# Mutating a nanobody against a DUF2789 domain-containing protein

The target is a DUF2789 domain-containing protein from Oceanospirillaceae.

Target sequence: MLYYDTEMQQLFKQLGLNDDPDSIDDFIEQNKIYTHELHIADAPCWSKSQSDFLRESIYYDSKWSDSIDELDIILRN

Starting nanobody, numbered sequentially along the chain: DVQLVESGGGLVQPGGSLRLSCAASESIFSGRAMAWYRQGPGEQRELVAVISSSGIISYADSVKGRFTISRDNAKNMVYLLMSNLRPEDTAVYYCNRLYYEPWGQGTQVTVSS

This is the structural model for those sequences.
Amino acid sequence: MLYYDTEMQQLFKQLGLNDDPDSIDDFIEQNKIYTHELHIADAPCWSKSQSDFLRESIYYDSKWSDSIDELDIILRN
Amino acid sequence: DVQLVESGGGLVQPGGSLRLSCAASESIFSGRAMAWYRQGPGEQRELVAVISSSGIISYADSVKGRFTISRDNAKNMVYLLMSNLRPEDTAVYYCNRLYYEPWGQGTQVTVSS
């Protein structure tokens, strides 16, 4: 059983997604990334604005970058 | 400002073990996921293992059960313990922060009898 801390829930809210733990679990299960070289922002599950946010946050080392790194790893398990 | 230094590579027989080390600057390392990649002869660089700042880990399928990534946040170090090495593990191994452009020199691992 996984719990998601406040930072992960805030990331989901920022992305415009439901941020309750069950919804986060569902999103992860439905959107696994199996291609090792694929940048997280290029995954097919994102809208253009979601993709742009992720890419810019990583590039500029924003406050979101730690949570995005964790989501990246979780999506690839 | 290249501040990634890989070490610990060498020549080893099949079935052997090696431990790679990576020293990273705080500005690259702190709060970010760190990863090991490898590039074999004539191949593209591929992700081998990644570890988040909090210790969440993922491995490429080809190395699961044989390789272990770890990090020491106090020393800004990342490690890759490689066990049961095979000839196909022969590559230059690089460490880096996930999605960071500048690369270190890498460390050569050669698995041959």

Nothing here is measured at the bench: all structures and effects on binding are a model's predictions.

## Y59S and Y99W

The first candidate changes two binder tyrosines. Y59, in CDR2, has no lasting contact with the target. Y99, in CDR3, rests against target H39, I40, I58 and D72, and hydrogen-bonds to D72, R76 and the I40 backbone.

The result is a predicted loss against the parent, the best design so far, which stays in place. W99 lies against target L38, H39 and I58 and still bonds to D72, but no longer to I40 or R76. Those missing bonds may explain the loss, though Y59S could contribute.

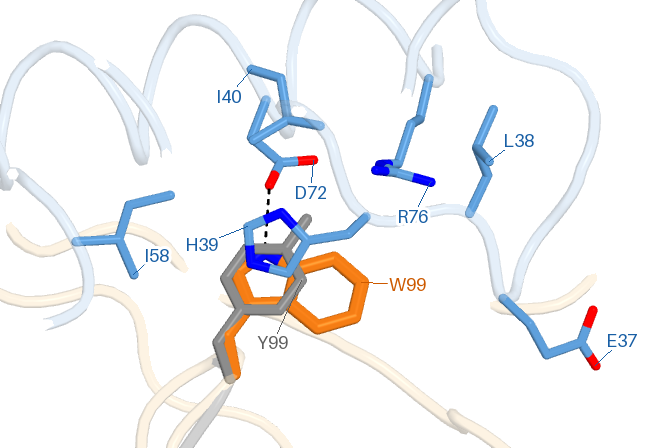
Y99W near target H39, I40, D72 and R76, with the old side chain gray, the new one orange and target residues blue. In every panel, a dashed line is a polar contact in that particular model; the text goes by what most predictions agree on, which may be fewer bonds.

## I56P and Y99S

Binder I56, in CDR2, covers E70, I73 and I74 on a target helix. It becomes proline, while Y99, the ring beside target H39 and I40, shrinks to serine.

By the model, this candidate is far less likely to bind. It has no reliable placement on the target, so any reason is an inference: serine cannot fill a ring's space, and proline may distort CDR2.

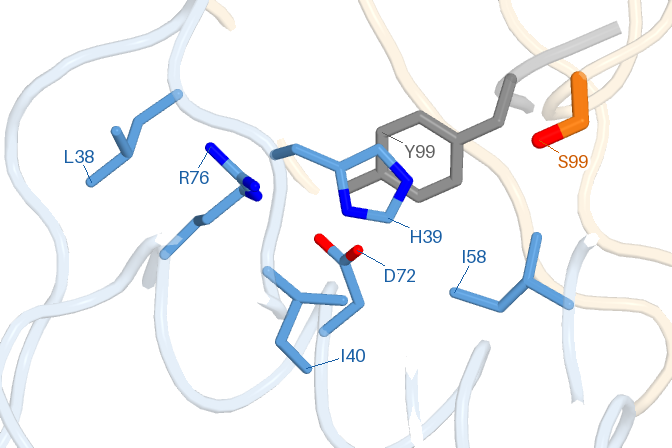
Y99S overlaid on the parent's pose, beside target H39, I40, I58 and D72.

## R32I

In CDR1, binder R32 forms salt bridges with target D61 and D69 and leans on S65. Isoleucine replaces it.

A large predicted loss follows, and the binding geometry becomes uncertain. Because this mutation comes alone, the effect belongs to position 32. A short, uncharged side chain presumably leaves the two aspartates without the partner that arginine provides.

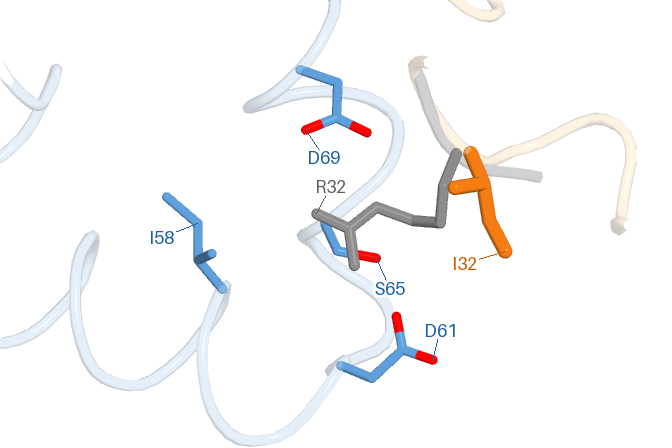
R32I superimposed on the parent's pose, with target D61, S65 and D69.

## S54R and Y99F

Binder S54, in CDR2, hydrogen-bonds to target E70 and becomes arginine. Y99F keeps the ring but removes the hydroxyl from a residue that bonds to target I40, D72 and R76.

The pair is less likely to bind, by the model, and its contacts cannot be assigned with confidence. The missing hydroxyl is a plausible cause, but this candidate cannot separate the two mutations.

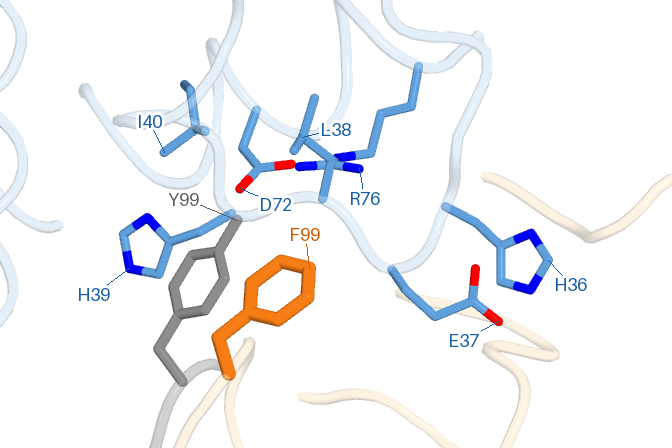
Y99F among target H39, I40, D72 and R76.

## A33Y

Binder A33, in CDR1, sits against target D69 and hydrogen-bonds to it through its own backbone. Tyrosine puts an aromatic side chain in place of its methyl group.

The predicted loss is large, with no dependable structure for the complex. A backbone hydrogen bond requires a close approach, so there is probably too little room for a ring.

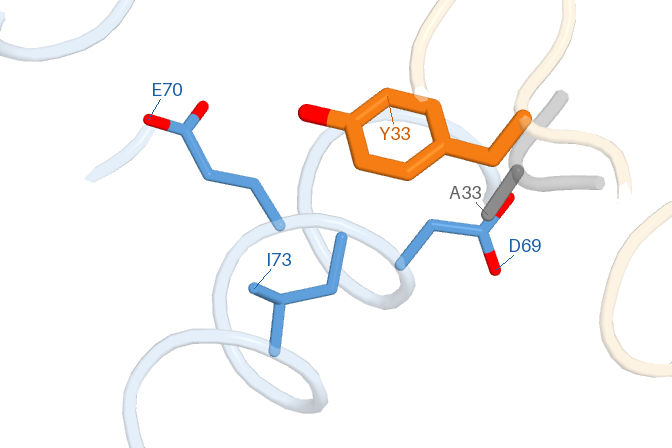
A33Y beside target D69, E70 and I73.

## L98R

Binder L98, in CDR3, only grazes target D69 and D72. Here it becomes arginine.

This is a predicted gain, and the candidate becomes the parent. R98 forms a salt bridge with target D72, although it also comes near the positive charge of target R76. The attraction apparently outweighs the repulsion, putting an underused position to work.

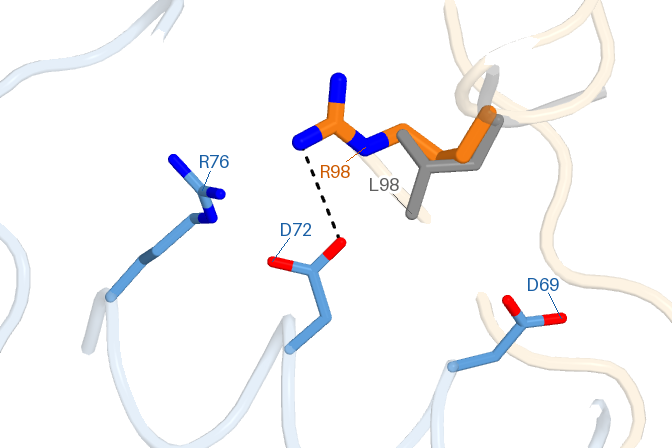
L98R with target D69, D72 and R76.

## S52P and S54N

Two binder serines change in CDR2. S52 lightly brushes target E70 and I73, and S54 hydrogen-bonds to E70.

The model finds this candidate much less likely to bind and cannot settle on where it sits. Proline restricts the backbone and may bend the loop away from E70, while asparagine may not reproduce serine's bond. Either could be responsible.

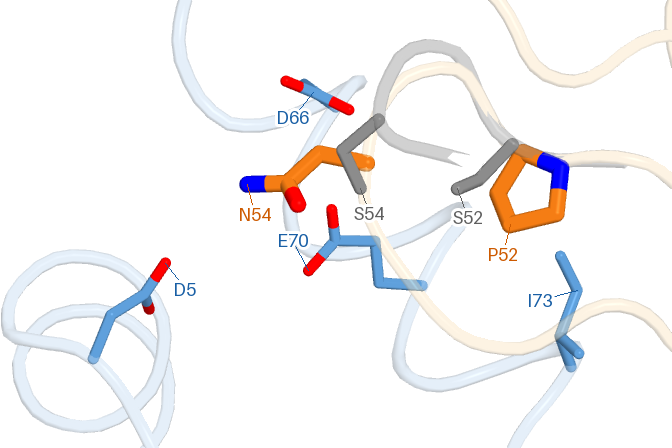
S52P and S54N laid over the parent's pose, near target D66, E70 and I73.

## S53R and S54R

Binder S53 and S54 hydrogen-bond to target D66 and E70, respectively. Both become arginine.

Predicted binding is essentially unchanged, so the parent stays. R53 lies against target D66 and forms a salt bridge with it, and R54 pairs with target D5 and E70. The new contacts do not explain the tie. Perhaps the cost of ordering long side chains and stripping away their water cancels the attraction.

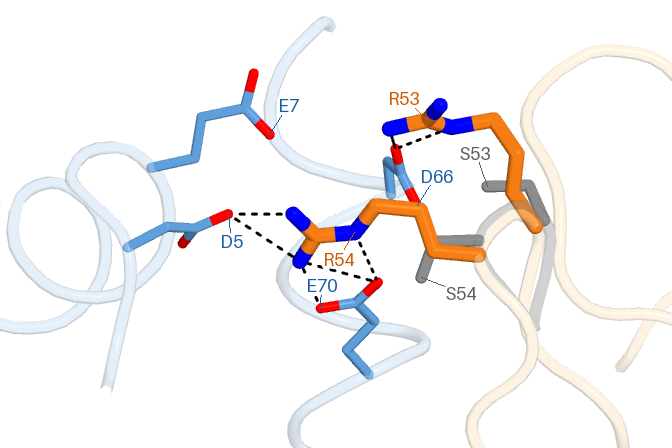
S53R and S54R facing target D5, E7, D66 and E70.

## I57T and Y99K

Binder I57, in CDR2, has only glancing contact with target I73 and N77. It becomes threonine, and lysine replaces Y99 in its site among target H39, I40, I58 and D72.

The outcome is a large predicted loss, without a trustworthy pose. Lysine could in principle pair with D72, but it lacks tyrosine's flat surface and hydroxyl. That is the likelier problem, although I57T is not tested alone.

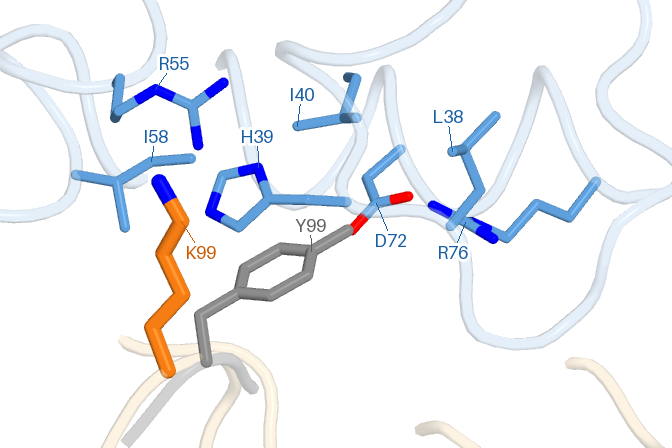
Y99K placed on the parent's pose, among target H39, I40, D72 and R76.

## I56L and S58N

In the current parent, binder I56 touches target E70 and I73, and S58, also in CDR2, hydrogen-bonds to target N77. They become leucine and asparagine.

Together they make binding more likely, by the model, and both are carried forward. L56 rests on target I73 and I74. N58 keeps the bond to N77 and adds one to the backbone of target R76, while binder S52 gains a bond to E70. A better nonpolar fit and a longer polar reach may each help.

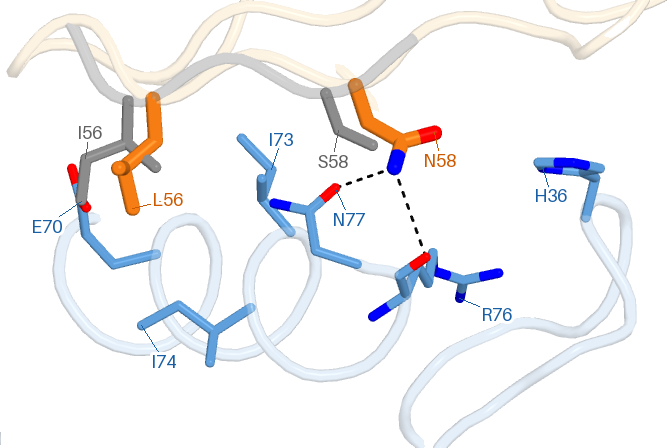
I56L and S58N along target E70, I73, I74, R76 and N77.

## I28L and N58L

Binder I28, in CDR1, makes no persistent target contact, while N58 bonds to target N77 and the R76 backbone. Both become leucine.

The model predicts a gain, making this the new parent. L58 gives up asparagine's hydrogen bonds and settles against target I73 and R76, and the backbone of binder I57 now bonds to N77. L28 remains out of contact. Covering I73 while the backbone satisfies N77 seems a useful trade, though an indirect effect of I28L is possible.

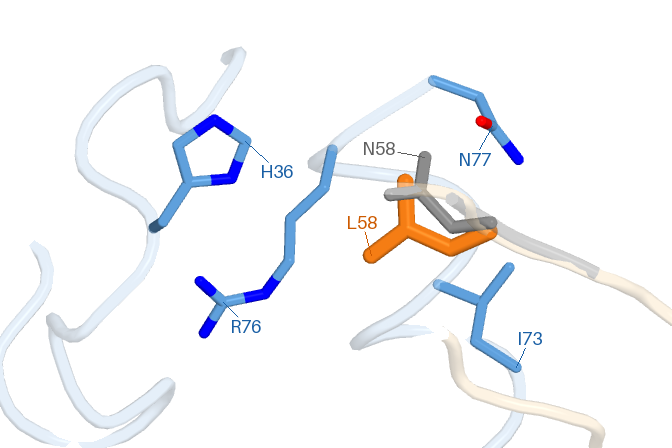
N58L near target H36, I73, R76 and N77.

## L56Y and R98S

Binder L56 now nestles against target L2, I73 and I74, and R98 pairs with target D72. They become tyrosine and serine.

This candidate is far less likely to bind, by the model. The nanobody shifts, with Y56 lying against target E7 and D66. S98 hydrogen-bonds to D72 and touches D72 and I73, but the bonds from binder S52 to E70 and from binder I57 to N77 disappear. Tyrosine may be too bulky for leucine's site, and losing the salt bridge may add to the cost.

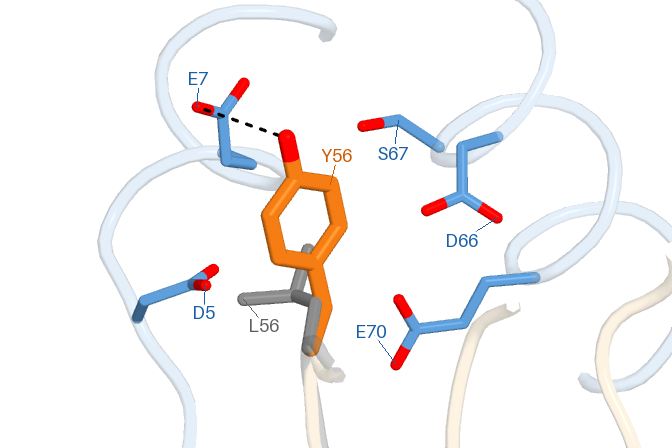
L56Y with the parent laid onto the new pose, near target E7, D66 and E70.

## L58P and Y99F

Proline replaces binder L58, which lies on target I73 and R76. Phenylalanine replaces Y99, the hydrogen-bond partner of target I40, D72 and R76.

A large predicted loss results, and the model offers no firm placement. Both candidates containing Y99F fall below their parents, which suggests that the hydroxyl matters. Here proline may also disturb the backbone next to binder I57.

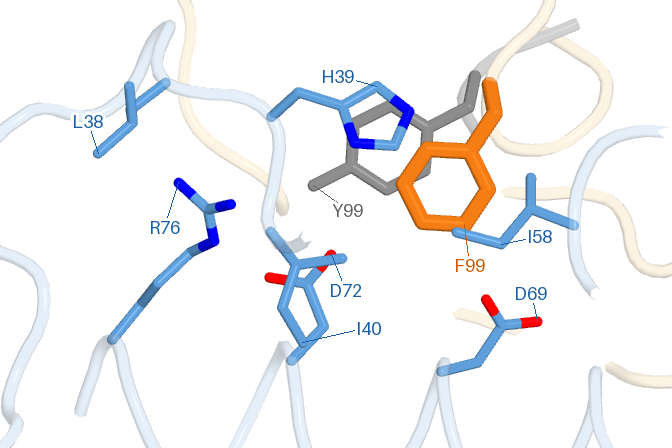
Y99F beside target H39, I40, I58, D72 and R76.

## S30R and L58D

Binder S30, in CDR1, has no stable target contact and becomes arginine. L58, against target I73 and R76, becomes aspartate.

By the model, binding is less likely. R30 finds no steady partner, and D58 only skims target H36, I73, R76 and N77. Binder I57 loses its bond to N77, and R98 exchanges its D72 salt bridge for a bond to the target H36 backbone. A carboxylate probably suits the surface of I73 poorly, even with R76 nearby, though S30R may share responsibility.

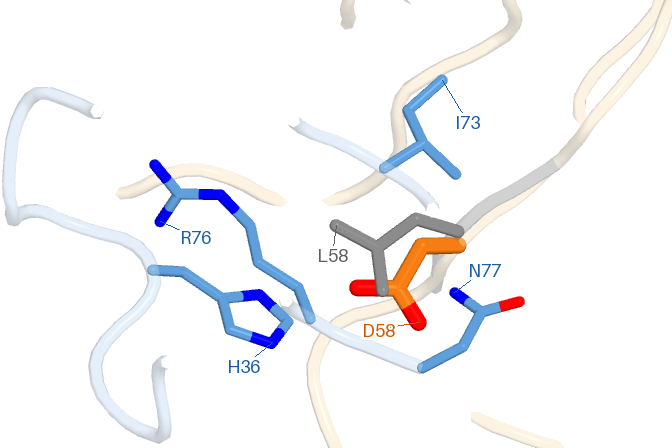
L58D with target H36, I73, R76 and N77.

## S54I and L58I

Binder S54 hydrogen-bonds to target E70, and L58 contacts target I73 and R76. Each becomes isoleucine.

The model predicts a large loss. Binder I58 keeps leucine's partners, but I54 merely rests on E70, and neighbouring S53 loses its bond to target D66. The lost hydrogen bonds point toward S54I, although the changed branching at 58 cannot be excluded.

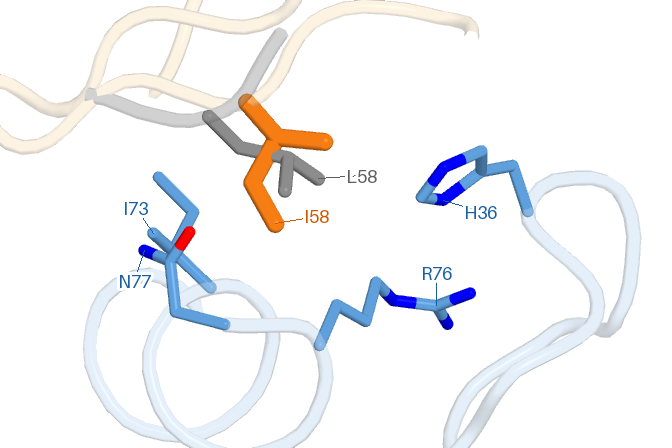
L58I alongside target I73, R76 and N77.

## R32Y and I51W

Tyrosine replaces binder R32, the salt-bridge partner of target D61 and D69. Tryptophan replaces I51, a CDR2 residue that scarcely reaches target I73.

The candidate is much less likely to bind, by the model, and its position on the target is unresolved. As with R32I, removing the positive charge probably hurts. The large tryptophan may also crowd the nanobody's own fold.

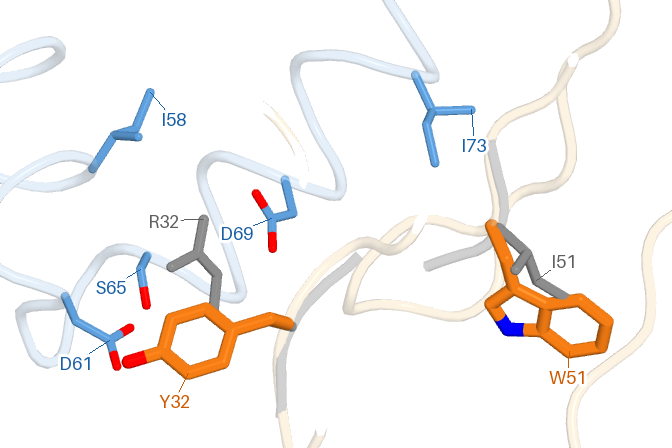
R32Y and I51W overlaid on the parent's pose, with target D61, S65, D69 and I73.

## The resulting design

The best design comes from the I28L and N58L candidate. It differs from the start by I28L, I56L, S58L and L98R, and it is far more likely to bind, by the model, with a confidently predicted interface.

Final sequence: DVQLVESGGGLVQPGGSLRLSCAASESLFSGRAMAWYRQGPGEQRELVAVISSSGLILYADSVKGRFTISRDNAKNMVYLLMSNLRPEDTAVYYCNRRYYEPWGQGTQVTVSS

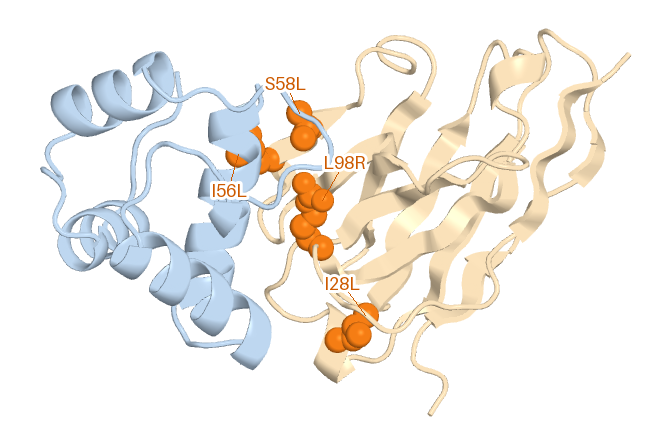
The whole final complex, with the target pale blue, the binder pale orange and side chains that differ from the start as orange spheres.

## What this target wants from a binder

The predictions favor positive charge at particular sites: binder R32 against target D61 and D69, R97 against D61, and R98 against D72. Single mutations support the arginines at 32 and 98, whereas R97 is untested. Near target D66 and E70, hydrogen-bonding serines at binder 52 to 54 suffice, and arginines at 53 and 54 together bring no predicted gain.

Around target I73, the predictions favor aliphatic side chains, namely binder V50, L56 and L58, with the I57 backbone bonding to target N77. At binder 99 they favor tyrosine, which combines ring packing with hydrogen bonds. Every replacement there comes with a predicted loss, although always alongside another mutation.

The predictions argue most directly against removing the arginine at binder 32 or putting a bulky ring at 33. Less certainly, because those mutations come in pairs, they discourage prolines in CDR2, a nonpolar residue at 54, an aromatic ring at 56 and an acid at 58.